# Designing a minibinder against a DUF1499 domain-containing protein

The target is a DUF1499 domain-containing protein from rosids, or possibly one domain of it.

Target sequence: MWNYNGGRKKPVNREVAMEELLQVIKSTKPDKFTPRIMEIKNDYVRVEYEGPILGFVDDVEFWFPPGKDSLVEYRSASRLGSFDFDFNRKRIKALRQELEKKGWASKDSF

Starting binder: MTALEAELLRFARALVRAAVRKGVRDPAMRAETKYVLMTIYVYFVGSPDTGEKIPLSDDEIRDLIRRIRRLRRALQ

Predicted structure:
């Protein structure tokens, strides 16, 4: 779980945080997987990440829980199930690092 | 890219599609699918951790194609 205000002095609202998330998603290609944003709602984003050669597809979701100020939940999972060759963990780490430059913080270590 | 390499890619892509569509529940079959796909990935792309590729002989590539054929039949 991430806090989109945890590393900044001037908090932003959910709309600004969503814009920051989308920009980081679009600009980040961890392990050469290419993001494709499939769905955007006020409190939710779903992204497909396609690998470079074998047709691996991982689904990545972000959710802004109601009643939880500044919190974002995330999930990254392979369509092949549990054997993902660590791509999902590395992807979440790469996105976190870019978001931390914008003032986000993580409660969990990777 | 050689014709044999192109054939390997075609079989690997087909295995990925079949595994996604049907699911791989048997533990031994999951382990072999994982091994085969990671081996092919590292051959063409390189290790996810180091970027280093592995070499494969033509015989090893043909063996991987045979393994994919068996895995795909088992998934039908």
């Amino acid at each position: 779980m991430w806090n989109y205000n945890g590393g900044r002095k001037k908090p932003v609202n959910r709309e600004v945080a969503m814009e920051e998330l989308l920009q980081v998603i679009k600009s980040t290609k961890p392990d050469k997987f290419t993001p494709r944003i499939m769905e955007i709602k006020n409190d939710y984003v779903r992204v497909e990440y396609e690998g470079p050669i074998l047709g691996f597809v991982d689904d990545v979701e972000f959710w802004f829980p109601p009643g939880k100020d500044s919190l974002v939940e995330y999930r990254s999972a392979s369509r092949l199930g549990s054997f993902d060759f660590d791509f999902n963990r590395k992807r979440i780490k790469a996105l976190r690092q870019e978001l931390e430059k914008k003032g986000w913080a993580s409660k969990d270590s990777f | 890219m050689t014709a044999l390499e192109a054939e390997l890619l075609r079989f690997a892509r087909a295995l990925v599609r079949a595994a996604v569509r049907k699911g791989v529940r048997d533990p031994a079959m999951r382990a072999e699918t994982k091994y085969v796909l990671m081996t092919i990935y590292v051959y063409f792309v390189g290790s996810p951790d180091t970027g280093e590729k592995i070499p494969l002989s033509d015989d090893e590539i043909r063996d991987l194609i045979r393994r994919i054929r068996r895995l795909r039949r088992a998934l039908q």

All structures and binding outcomes here are computed predictions, not measurements.

## R13→I + R30→F + T33→R

The R13→I + R30→F + T33→R variant is predicted to lose much of its affinity. In the starting binder, R13 hydrogen-bonds to the backbone of target I53, R30 hydrogen-bonds to target S82, and T33 rests against target F83. The new side chains at 13 and 30 cannot form such bonds, but the variant has no reliable pose, so blame cannot be assigned. The starting sequence remains the working design.

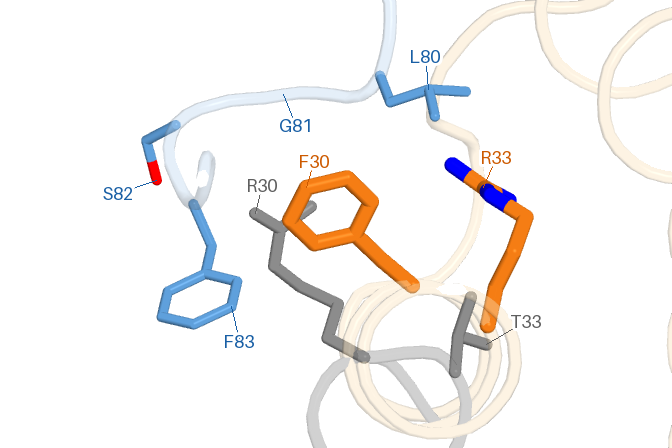
R30→F and T33→R near target L80, S82 and F83, with old side chains gray, new ones orange and target residues blue. Throughout, dashed lines are the polar contacts of just the one model drawn; a bond that most other predictions lack is treated as absent in the text.

## L9→F + A19→F

As a result of L9→F + A19→F, predicted affinity falls sharply. Binder L9 originally lies against target I53, while A19 only grazes target L80. Two bulky rings may crowd these spots, though no dependable pose emerges to show it. Both swaps are dropped.

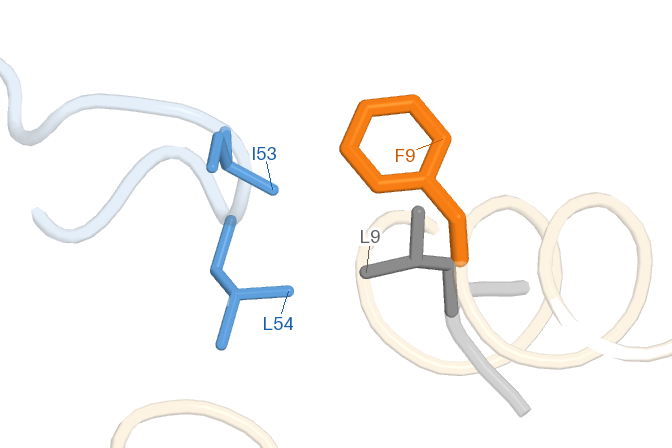
L9→F beside target I53 and L54.

## V16→Q + R30→L

Against the target, V16→Q + R30→L makes for an essentially unchanged binder in the prediction. Binder Q16 keeps valine's contact with target F56 and adds a hydrogen bond to the G55 backbone. L30 gives up arginine's hold on target S82 and F83, while binder K34 bonds to the S82 backbone and leaves F85. Gains and losses may cancel, and the working design stays.

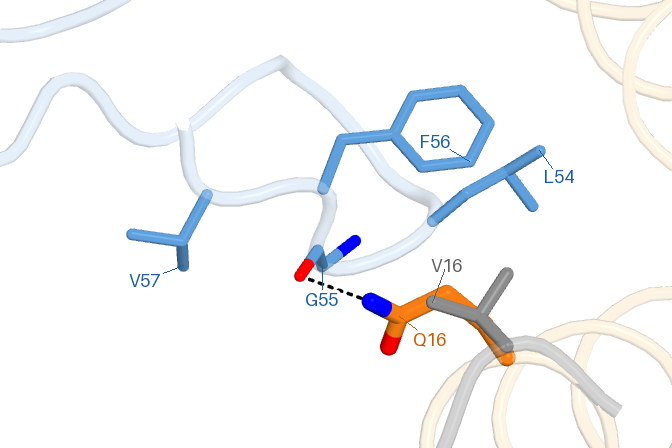
V16→Q beside target L54, G55 and F56.

## L37→F + Y41→W

Bearing L37→F + Y41→W, the binder is predicted to bind more strongly. On its second helix, L37 reaches only target F56, whereas F37 also meets L80 and F85. Binder W41 retains tyrosine's contacts with target P52, F56 and F87, and trades L54 for F33. Larger aromatic side chains plausibly cover this hydrophobic surface more fully. The pair enters the working design.

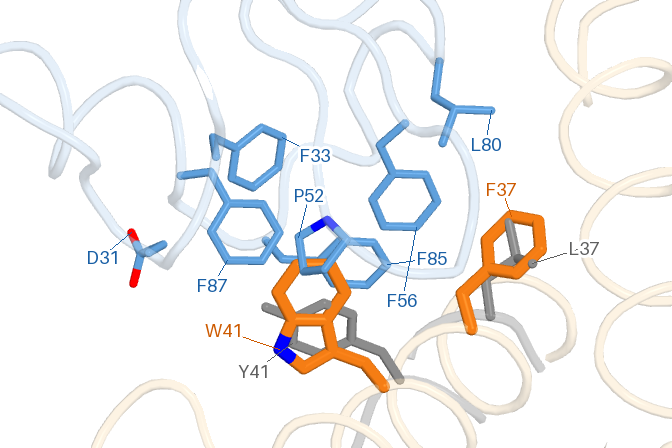
Y41→W and L37→F among target F33, P52, F56, L80, F85 and F87.

## V24→Y + W41→Y + P48→F

With V24→Y + W41→Y + P48→F, predicted binding deteriorates greatly relative to the working design. The binder's two loop swaps keep their partners, target F83 for position 24 and F87 for 48. Y41 gains a hydrogen bond to the target's D31 backbone but loses F33, F56 and F87. That lost aromatic packing is a likely cause, although it is not tested alone. None of the swaps is kept.

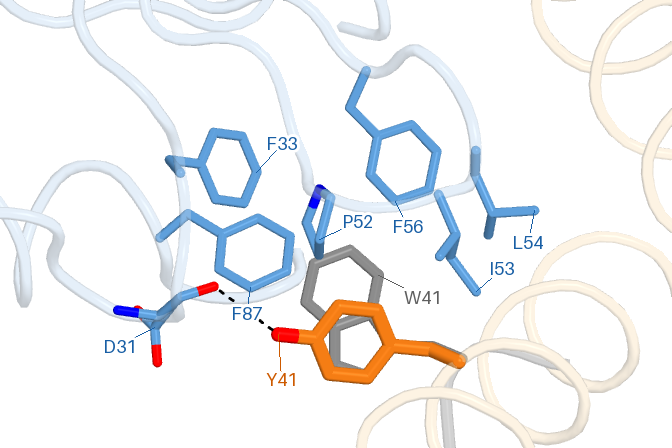
W41→Y near target D31, F33, P52, F56 and F87.

## R30→K + P48→R

The R30→K + P48→R variant gains predicted affinity. Binder P48 merely leans on target F87. Arginine preserves that contact, forms a salt bridge with target D31 and hydrogen-bonds to the F85 backbone, despite lying near the positive K90. Binder K30 replaces arginine's hydrogen bond to target S82 with packing and stays against F83. The new polar contacts at 48 offer a plausible explanation, but the credit belongs to the pair, and both carry forward.

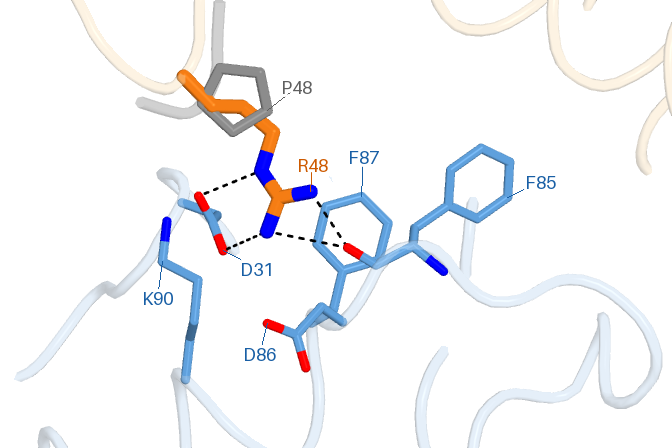
P48→R among target D31, F85, F87 and K90.

## K30→Y + M38→L + R48→Q

As a result of K30→Y + M38→L + R48→Q, much of the predicted affinity is lost. Binder Q48 still bonds to the target's F85 backbone but has no charge to pair with D31. L38 only brushes target F85, which methionine packs against. Y30 keeps target F83 and hydrogen-bonds to S82, yet binder V24 and K34 lose their hydrogen bonds to the target. Several losses probably add up, and the variant is set aside.

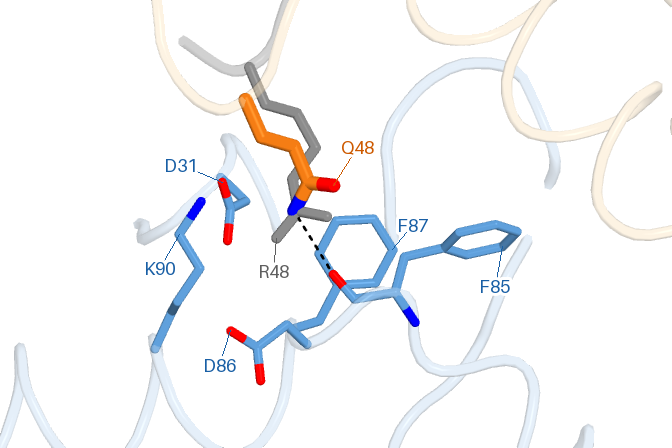
R48→Q near target D31, F85, F87 and K90.

## K34→G + R48→E

Against the target, K34→G + R48→E makes for a worse predicted binder. Binder K34 lies along target F83 and F85 and bonds to the D84 backbone. Glycine gives up nearly all of this and also tends to destabilize helices. E48 forms a salt bridge with target K90, but now faces the like charge of D31 and loses F85 and F87. The new bridge apparently cannot offset these costs, so K34 and R48 stay.

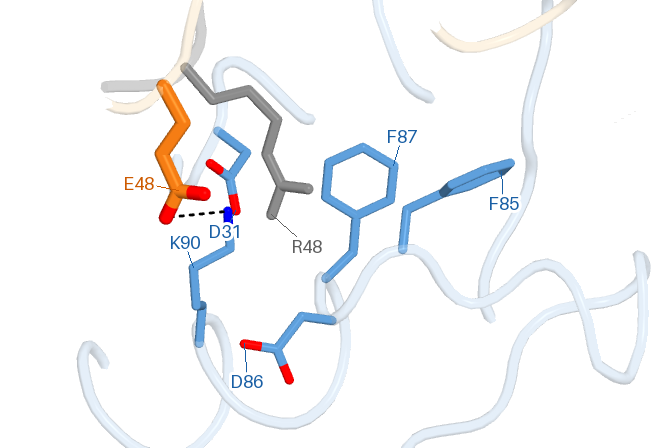
R48→E near target D31, D86, F87 and K90.

## R13→V + A19→Y

Bearing R13→V + A19→Y, the binder is expected to bind far less strongly, and its placement becomes uncertain. Valine cannot reproduce binder R13's hydrogen bond to the target's I53 backbone, and tyrosine adds bulk where A19 skims target L80. Each swap echoes an earlier variant that lost its pose, so either could be responsible. Neither is retained.

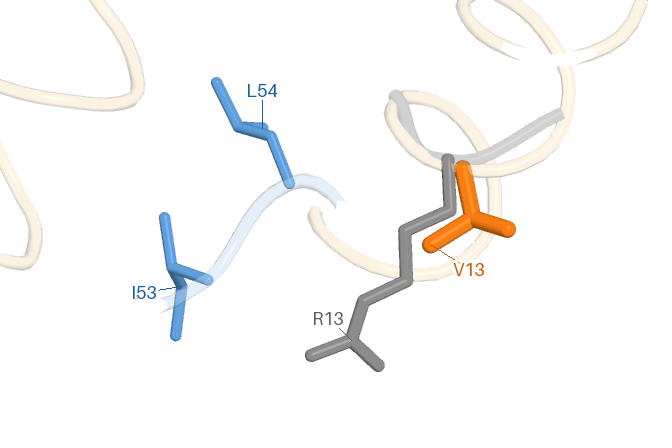
R13→V beside target I53 and L54, with the variant laid onto the earlier design's pose.

## W41→Y + R48→P

Relative to the working design, W41→Y + R48→P weakens predicted binding greatly. Binder Y41 again bonds to the target's D31 backbone while losing F33 and F56. P48 keeps target F87 and bonds to K90 through its backbone, but forfeits the D31 salt bridge and the bond to F85. Undoing both earlier swaps suggests that at least one matters a great deal. W41 and R48 remain.

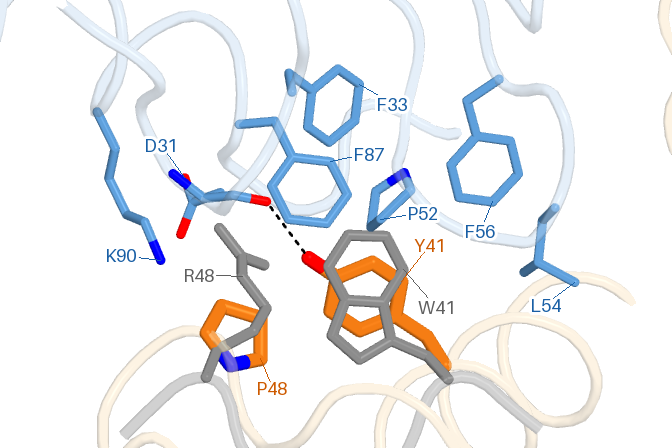
W41→Y and R48→P among target D31, F33, P52, F56, F87 and K90.

## L9→I + V16→T + K34→R

The L9→I + V16→T + K34→R variant is predicted to gain affinity. Binder I9 still touches target I53, and R34 keeps lysine's contacts with target F83, D84 and F85. T16, on the first helix, is about valine's size and still packs on target F56, while its hydroxyl allows a hydrogen bond to the L54 backbone. That bond may help, although binder V24 loses its bond to target S82 and W41 leaves F56. All three swaps join the working design.

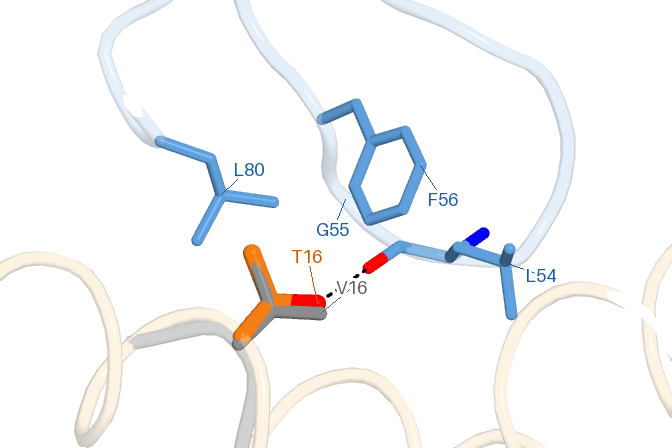
V16→T beside target L54, G55 and F56.

## K30→R + T33→D

As a result of K30→R + T33→D, predicted affinity drops steeply and no convincing pose remains. In the working design, binder K30 engages target S82 and F83, and T33 packs against F83. The starting binder docks with R30, which makes aspartate the likelier culprit, since a charge is costly to bury against a hydrophobic ring. Both swaps are discarded.

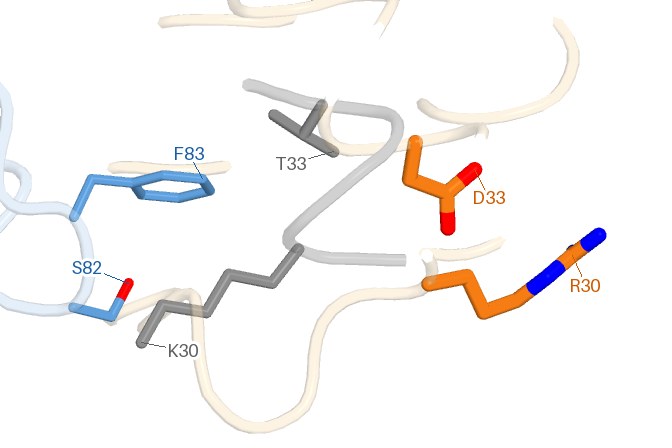
K30→R and T33→D beside target S82 and F83, with the variant laid onto the earlier design's pose.

## R13→E + W41→R + R48→E

Against the target, R13→E + W41→R + R48→E makes for a far worse predicted binder, with no trustworthy pose. In the working design, binder R13 now forms a salt bridge with target E50, and R48 with D31. Glutamates would turn both attractions into repulsions, while R41 would bring a charge to the hydrophobic patch that tryptophan covers. Any of these could disrupt docking, and none is kept.

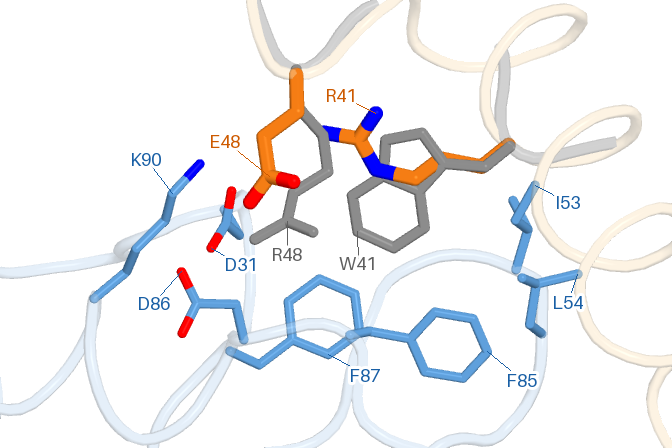
R48→E and W41→R near target D31, L54, F87 and K90, with the variant laid onto the earlier design's pose.

## M38→W + W41→I

Bearing M38→W + W41→I, the binder is predicted to bind much less strongly. Binder W38 meets only target F85, as methionine does. I41 holds target L54 and F87 but no longer reaches D31, F33 or P52, and binder K30 loses target S82. A tryptophan at 38 seems unable to replace the one at 41. The working design is unchanged.

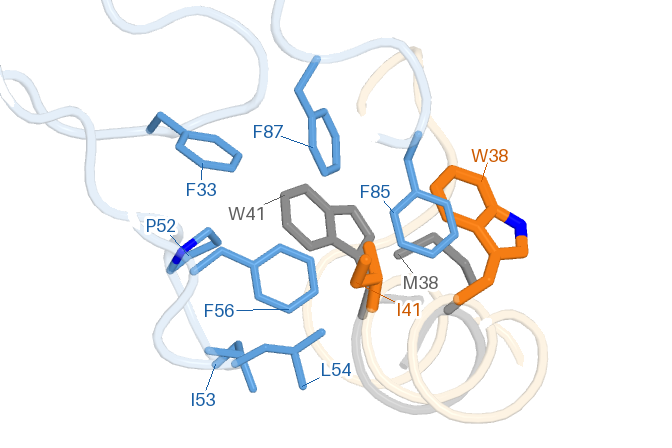
W41→I and M38→W among target F33, P52, L54, F85 and F87.

## K30→R + F37→L

With K30→R + F37→L, predicted binding deteriorates relative to the working design. Binder R30 keeps target F83 but loses lysine's packing and backbone hydrogen bond at S82. The smaller L37 keeps target F56 but loses L54, and binder W41 regains F56. Both swaps thin out their own contacts, so either may contribute. K30 and F37 stay.

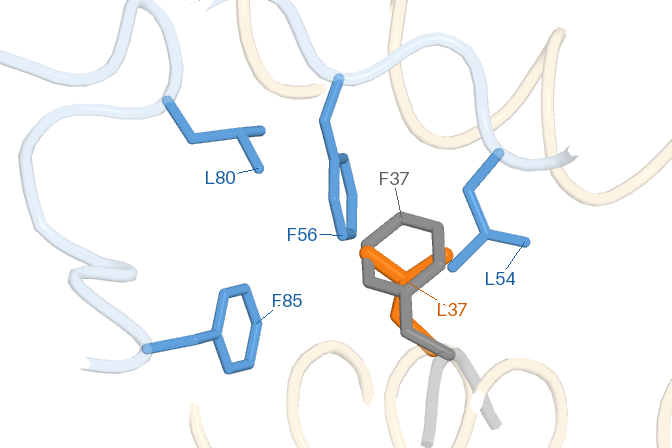
F37→L near target L54, F56, L80 and F85.

## T33→S + V45→I

The T33→S + V45→I variant roughly keeps its predicted affinity. Binder S33 still touches target F83, suggesting that a small neutral residue suffices there. I45 adds target I53 to valine's contacts with K32 and P52, without evident benefit. Neither swap is adopted.

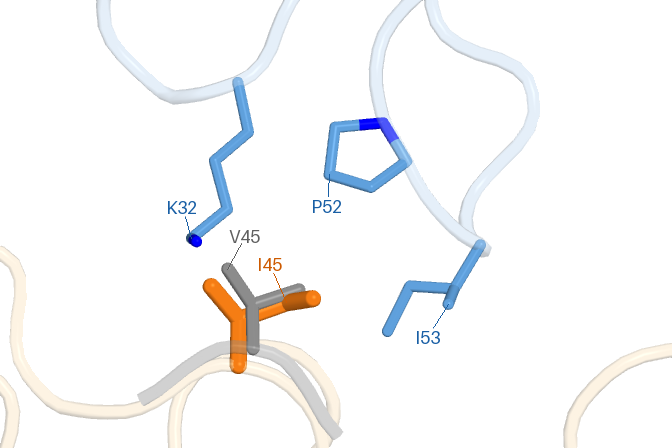
V45→I beside target K32, P52 and I53.

## The final design

The best design overall carries L9→I + V16→T + R30→K + K34→R + L37→F + Y41→W + P48→R. It is predicted to bind far better than the starting binder, with a confidently modelled interface.

Final binder: MTALEAELIRFARALTRAAVRKGVRDPAMKAETRYVFMTIWVYFVGSRDTGEKIPLSDDEIRDLIRRIRRLRRALQ

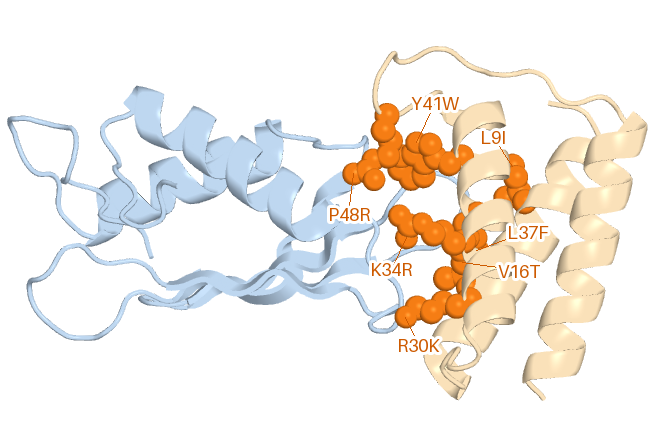
The whole final complex, with the target pale blue, the binder pale orange and side chains that differ from the start as orange spheres.

## What this target wants from a binder

Every variant combines swaps, so preferences at single positions are inferences. The predictions favor an aromatic core on the binder's second helix, with W41 over target F33, P52 and F87, and F37 against L54 and F56. Binder I9, V20, M38, I40, F44 and V45 supply the surrounding hydrophobic contacts.

Around that core, they favor long, positive side chains. Binder R13 and R48 pair with target E50 and D31, while K30 and R34 lie along the target's S82–F85 loop and bond to its backbone. Small neutral residues suit binder position 33, and T16 combines packing with a hydrogen bond to the target's backbone.

The predictions argue against variants that replace W41, R13 or R48, put a charge at binder position 33, place a large ring at 19, or strip position 34 down to glycine.